# Minibinder variants against a bacterial PTS IIB subunit

The target was the lactose/cellobiose-specific IIB subunit of a bacterial phosphotransferase system (PTS).

Target sequence: MEVKIMKILLVCSGGMSSAIVAKALQDAGTKEGLDIQVDECGTQAFAEKVKEDYQISLVAPQIRHRYDVLKASADEAGVPCLLIKPQGYTPLGGPKLLQQIKEELEI

Starting binder sequence: SLHYFNEIVFFFLDLQQDMLQDYNLKDPKEVEKAFDELDQLVDELIEGDDSKEAKELKRIYLFMKKEIKKIIAAGITDAADAINEFMRRHF

Predicted structure:
């Protein structure tokens, strides 16, 4: 069985909240045959990190005041960038976040 | 269960630290702006959810906000230090 791989960069300060959200997203992807791989980085590292091979970058809602700057960096690298809706940034929000990603990528 | 309670506490501590670290906590106007934005975020997280879990999430957040604001007002104005002081006082 062929599994689609989706490599995602999540920008936040790191810590438990991002790991919980990443796990919930990965679980939602598994149910649809997507192997979602989430890397995390801090805001200072994002401009360089986003140049790596990512299909999309995600901005945590608690740092939404930095979204415009982070999106500019992602745009420069040619990587889609979305601001995670708060309902997708919960332990149970994986399906909602996956849907938001699909809408952004038109898939 | 106790595991879910701890996850919720650490989840909110992480959210609060992430928000607060981008504000100058020595400036009371900046502190109020940061917590106004956190208030809005938490309300959006639970919007339309009348469950017992959503109400408990809100109650936990409000307690932590009150305590962390006291810590900042007492002069601990680095975000990570304020979070660590909250942990020392309550855990």

All structures and binding effects described here were computed rather than measured.

1. Asp14→Asn + Asp18→Ser removed two charges from binder helix 1. Asp14 had hydrogen-bonded to target Ser17, and Asp18 to target Gln62. Predicted affinity was lower than for the starting design, which remained the current lead. The mutant could not be placed reliably on the target. Disturbed hydrogen bonding was a possible cause, but the two substitutions' effects could not be separated.

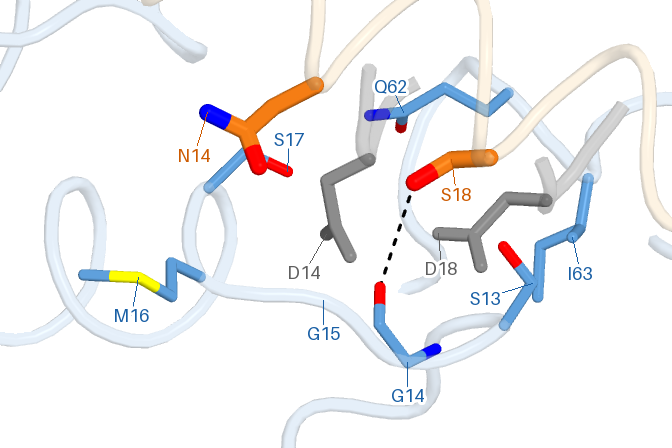
Asp14→Asn and Asp18→Ser near target Ser13, Ser17 and Gln62, with old side chains gray, new ones orange and target residues blue. Only one of the repeated predictions is pictured each time, with dashes for its possible hydrogen bonds; some don't hold up in repeat predictions, and the text doesn't count them.

2. Met19→Glu + Leu41→Phe + Glu47→Lys altered helix 1, helix 2 and a loop, respectively. Met19 had touched target Gln62, Leu41 had rested against target Pro61, Gln62 and Pro86, and Glu47 had grazed target Gln87. The combination was expected to hurt binding. No dependable binding geometry emerged, so crowding by the larger ring at position 41 was only one possible explanation.

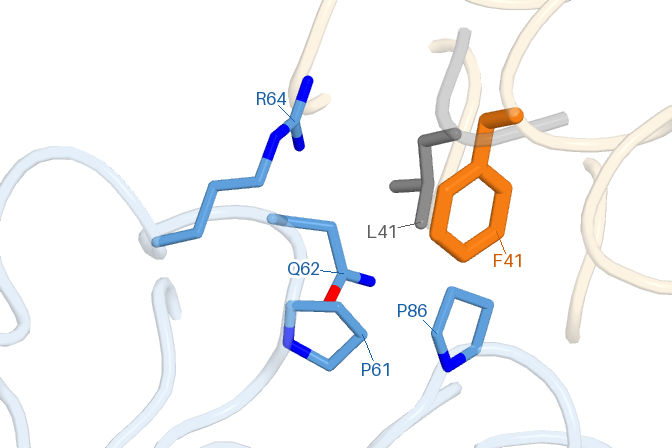
Leu41→Phe with target Pro61, Gln62, Arg64 and Pro86.

3. Asp14→Gly deleted the helix 1 side chain that lay against target Gly15 and hydrogen-bonded to target Ser17. Predicted affinity was higher, and this mutant became the current lead. Gly14 made little contact, but binder Asp18 gained a hydrogen bond to the target Gly14 backbone, and binder Leu45 reached target Tyr89 and Thr90. Removing the side chain may have let both helices settle more closely.

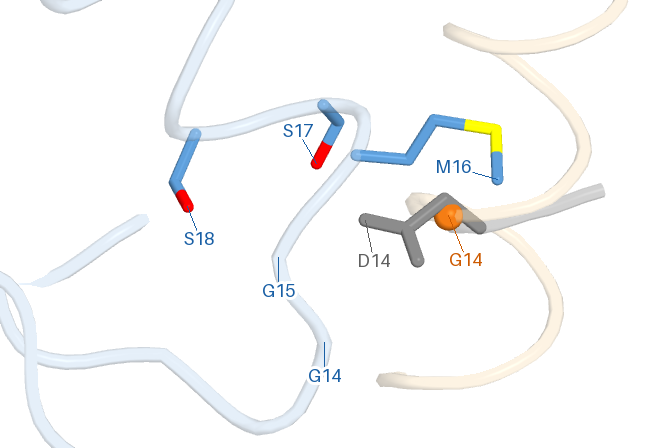
Asp14→Gly beside target Gly15, Met16 and Ser17.

4. Leu45→Tyr put an aromatic ring in helix 2, where leucine had contacted target Pro86, Tyr89 and Thr90. The mutant was expected to be a weaker binder than the current lead. Its placement was uncertain, but a broad, rigid ring may have fitted this patch less well than an aliphatic chain.

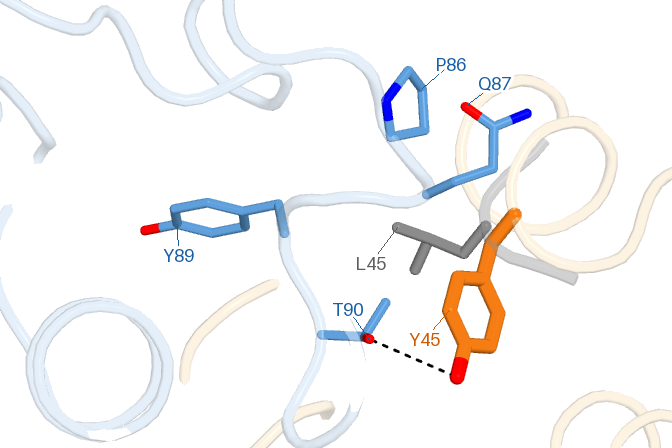
Leu45→Tyr with target Pro86, Tyr89 and Thr90.

5. Asp18→Ile replaced the helix 1 carboxylate that hydrogen-bonded to target Gln62 and the backbone of target Ser13 and Gly14. Predicted affinity was much lower, and no reliable complex was obtained. Isoleucine's side chain cannot accept hydrogen bonds, so it probably left these polar loop groups without a partner.

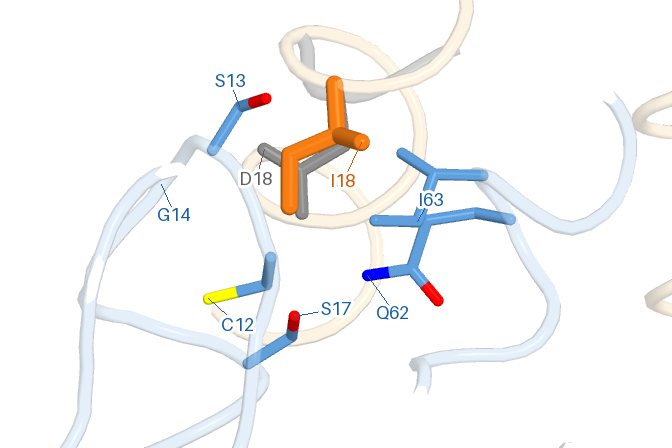
Asp18→Ile, overlaid on the current lead's pose, near target Ser13, Gly14 and Gln62.

6. Glu44→Trp changed a helix 2 residue that formed a salt bridge with target Arg64, touched target Pro86 and hydrogen-bonded through its backbone to target Gln87. The substitution was expected to hurt. Tryptophan lay against target Pro61, Arg64 and Pro86 but made neither polar interaction. New backbone hydrogen bonds appeared elsewhere, while binder Asp18 lost its bond to target Gly14. The added contacts apparently did not repay these losses.

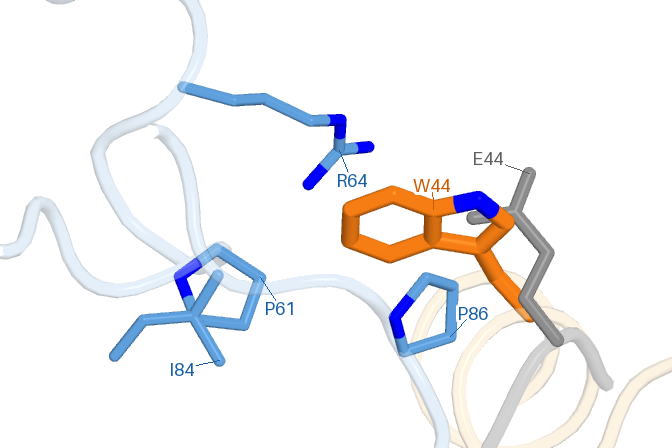
Glu44→Trp among target Pro61, Arg64 and Pro86.

7. Phe11→Asn + Asp18→Ser shortened two helix 1 side chains. Phe11 had contacted target Ser17, Tyr89 and Thr90, while Asp18 had bonded to target Ser13, Gly14 and Gln62. This mutant was expected to be a much weaker binder. It had no well-defined position on the target, plausibly because a hydrophobic anchor and a polar anchor were removed together.

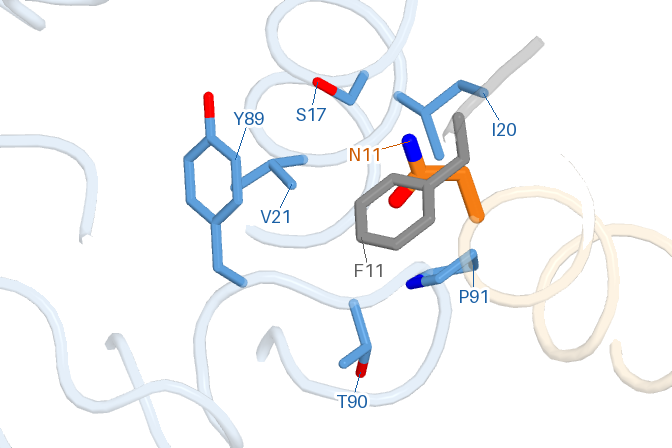
Phe11→Asn with target Ser17, Ile20, Tyr89 and Thr90.

8. Gln40→Met + Leu45→Arg both fell in helix 2. Gln40 had only brushed target Arg64, whereas Leu45 had sat against target Pro86, Tyr89 and Thr90. Predicted affinity was far lower. The complex was too uncertain to interpret. A charge on that largely nonpolar patch may have been costly, although the arginine was not tested alone.

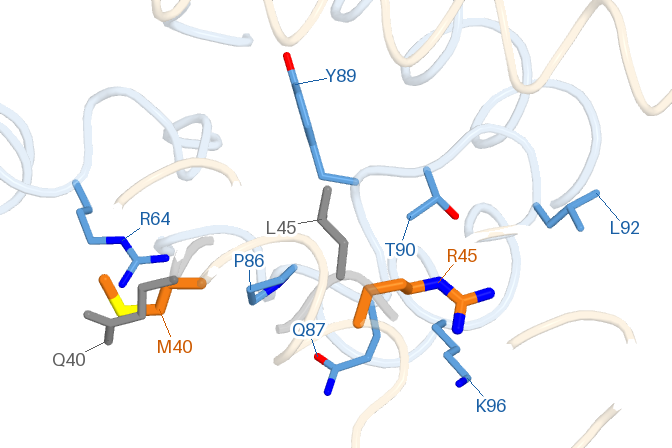
Gln40→Met and Leu45→Arg near target Arg64, Pro86, Tyr89 and Thr90.

9. Asp22→Gln neutralized and lengthened a helix 1 residue that hydrogen-bonded to target His65 and formed a salt bridge with target Arg66. Weaker binding was expected. Gln22 instead met target Ser13 and the target Gln62 backbone, and binder Asp18 rearranged its contacts, losing the bond to target Gly14. The longer side chain may have intruded on the neighbouring polar network.

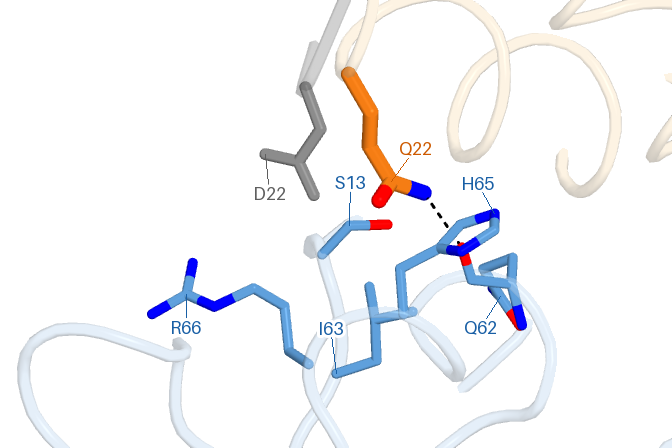
Asp22→Gln with target Ser13, Gln62, His65 and Arg66.

10. Glu7→Trp + Glu44→Phe placed an aromatic residue in each of the first two helices. Glu7 had touched target Ile20, and Glu44 had engaged target Arg64, Pro86 and Gln87. Predicted affinity was lower. Trp7 reached target Ile20 and Lys23, but Phe44 kept only target Pro86, and binder Asp18 lost its bond to target Gly14. The resemblance to mutant 6 suggested, without proving, that the ring at position 44 contributed.

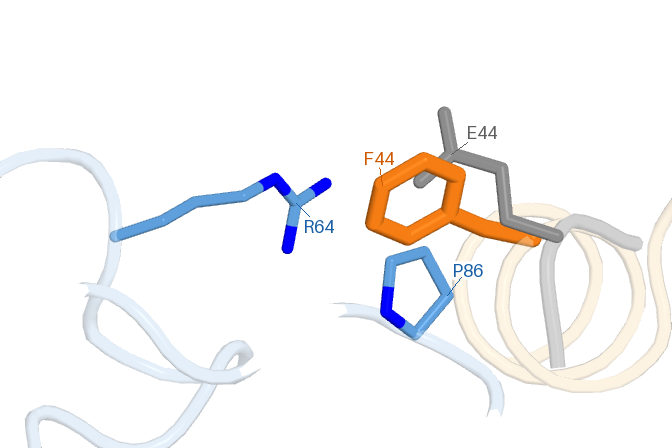
Glu44→Phe beside target Arg64 and Pro86.

11. Asp18→Gln + Leu45→Pro changed the helix 1 partner of target Ser13, Gly14 and Gln62 and the helix 2 partner of target Pro86, Tyr89 and Thr90. The pair was expected to hurt binding severely. No trustworthy arrangement was found. Glutamine may have been too long for the polar site, and proline could have distorted helix 2.

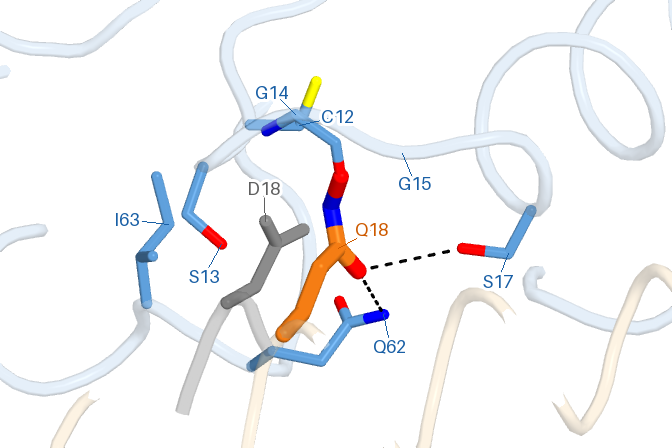
Asp18→Gln near target Ser13, Gly14, Ser17 and Gln62.

12. Phe10→Thr + Gln21→His + Leu45→Trp combined two peripheral helix 1 substitutions with one in helix 2. Phe10 had skimmed target Met16 and Ser17, Gln21 had grazed target Ser13, and Leu45 had covered target Pro86, Tyr89 and Thr90. The mutant was expected to be a weaker binder. Thr10 and His21 stayed peripheral, while Trp45 retained only target Thr90. As with tyrosine, the ring probably suited this patch poorly.

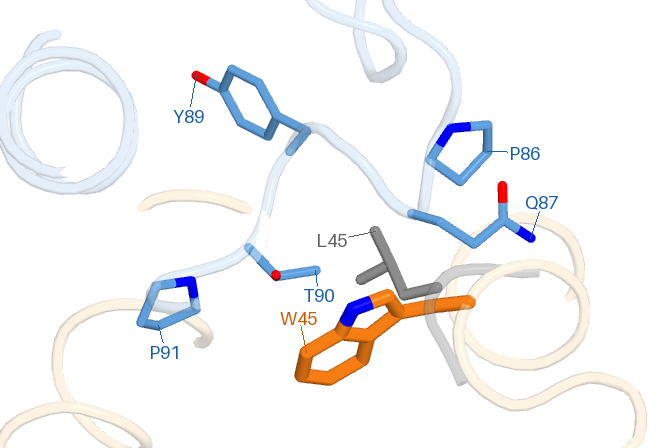
Leu45→Trp with target Pro86, Tyr89 and Thr90.

13. Leu45→Met exchanged the branched helix 2 side chain facing target Pro86, Tyr89 and Thr90 for an unbranched one. Predicted affinity was much higher, and the mutant, which also carried Gly14, became the current lead. Methionine touched the same residues, so the contacts alone did not explain the gain. Its flexible, nonpolar chain may have followed the surface more closely.

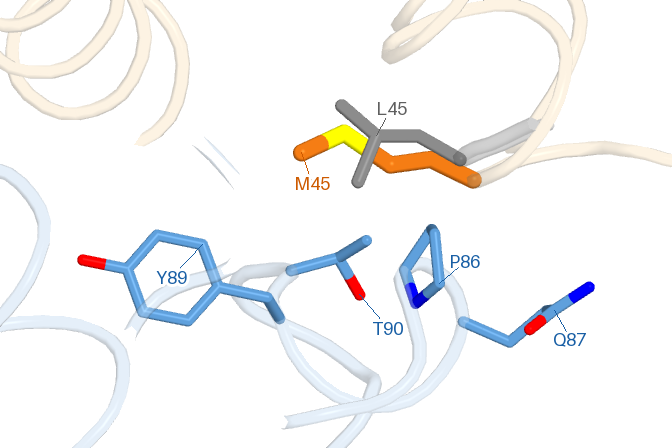
Leu45→Met against target Pro86, Tyr89 and Thr90.

14. Tyr4→Trp + Glu7→Leu + Glu44→Ile made helices 1 and 2 more hydrophobic. Tyr4 had touched target Leu92, Glu7 target Ile20, and Glu44 target Arg64, Pro86 and Gln87. Predicted affinity was essentially unchanged, and the current lead was kept. Trp4 and Leu7 both added contact with target Pro91. Ile44 lost the salt bridge but, unlike the aromatic replacements, preserved the backbone bond to target Gln87. Gains and losses may have cancelled.

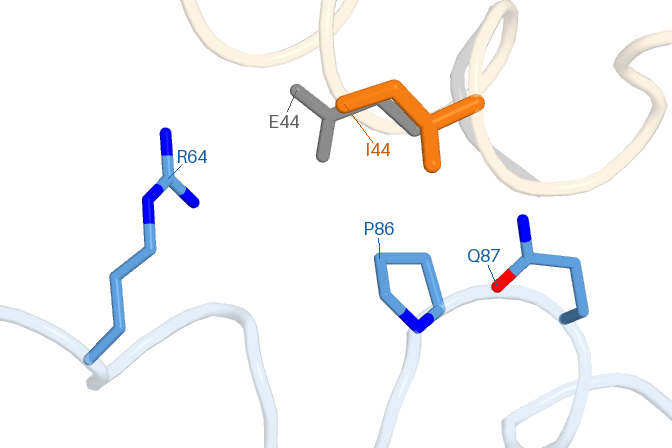
Glu44→Ile with target Arg64, Pro86 and Gln87.

15. Gln17→Lys added a positive charge to helix 1, where glutamine had made glancing contact with target Met16. It was expected neither to help nor to hurt, and was not retained. Lys17 found no lasting partner on the target, consistent with a position facing mostly solvent.

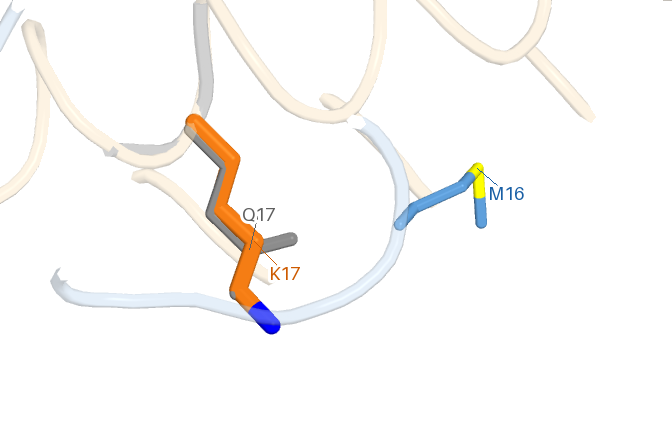
Gln17→Lys near target Met16.

16. Asp22→Ser shortened the helix 1 partner of target His65 and Arg66. Predicted affinity stayed about level, leaving the current lead in place. Ser22 only brushed target His65 and made no salt bridge. That bridge therefore seemed dispensable, and the penalty for glutamine in mutant 9 more likely reflected its length than its lack of charge.

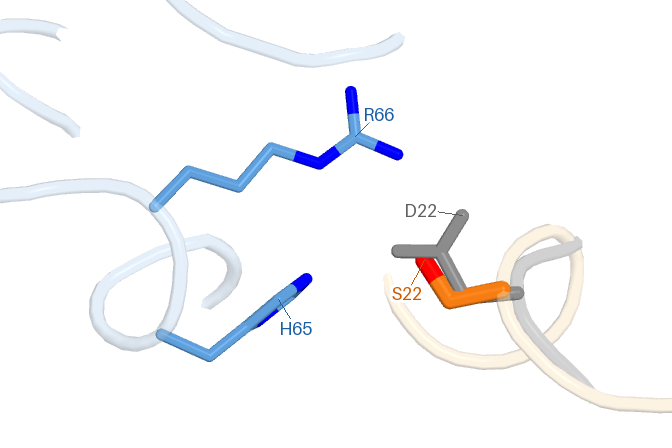
Asp22→Ser beside target His65 and Arg66.

17. Glu7→Leu + Met19→Val altered helix 1 residues that had contacted target Ile20 and Gln62, respectively. The pair was expected to help, and both entered the current lead. Leu7 spanned target Ile20 and Pro91, while Val19 largely withdrew from target Gln62. Binder Leu15 lost contact with target Tyr89, and binder Asp18 no longer pressed against target Ser13. Leucine plausibly suited its nonpolar neighbours better than glutamate had, but neither substitution was tested alone.

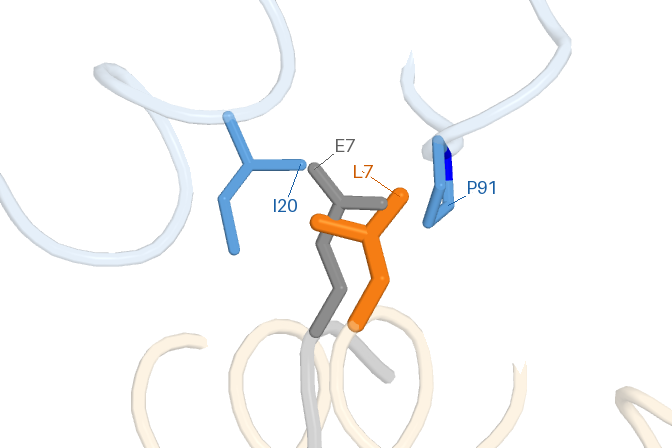
Glu7→Leu with target Ile20 and Pro91.

18. Ile8→Ala + Phe12→Leu + Met64→Gln changed two positions in helix 1 and one in helix 3. Ile8 had grazed target Pro91, and the others had made no persistent target contact. The mutant was expected to be a stronger binder and became the current lead. The new residues added no contacts themselves, but binder Phe11 gained target Val21 while binder Leu7 lost target Pro91. These shifts did not clearly explain the result, though repacking within the binder may have adjusted helix 1.

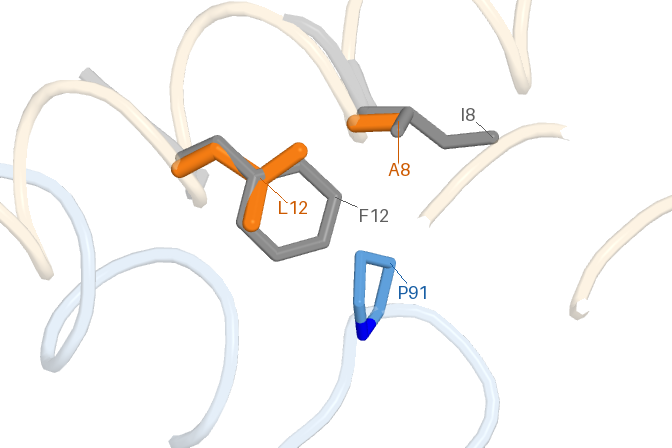
Ile8→Ala and Phe12→Leu with target Pro91.

Mutant 18 was the best design overall, with a confidently modelled interface and much higher predicted affinity than the start. It carried Glu7→Leu + Ile8→Ala + Phe12→Leu + Asp14→Gly + Met19→Val + Leu45→Met + Met64→Gln.

Final binder sequence: SLHYFNLAVFFLLGLQQDVLQDYNLKDPKEVEKAFDELDQLVDEMIEGDDSKEAKELKRIYLFQKKEIKKIIAAGITDAADAINEFMRRHF

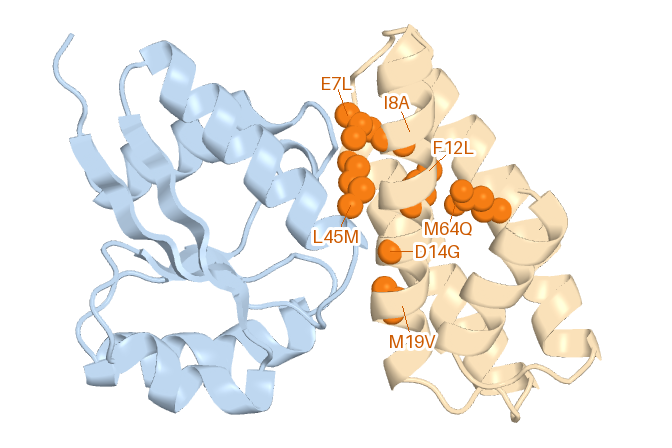
The final complex, with the target pale blue, the binder pale orange and side chains that differ from the start as orange spheres.

Against this target, the predictions favored well-fitted nonpolar side chains around a compact polar anchor. In binder helix 1, that anchor was Asp18, which ended up hydrogen-bonded to target Ser17 and Gln62. Every mutant that replaced it had lower predicted affinity. Binder Phe11 spread its ring across target Ser17, Ile20, Val21 and the Tyr89–Pro91 loop, supported by binder Tyr4, Leu7 and Phe10 against target Leu92, Ile20 and Met16, respectively. Glycine was preferred to aspartate at binder position 14, while position 17 tolerated lysine and position 22 serine.

In helix 2, the predictions favored flexible Met45 against target Pro86, Tyr89 and Thr90, with Leu41 retained against target Pro61, Gln62 and Pro86, and Glu44 paired with target Arg64. They disfavored aromatic rings at binder positions 44 and 45 and glutamine at 22. Arginine or proline at 45, asparagine at 11 and phenylalanine at 41 also looked best avoided, although each was seen only alongside other substitutions.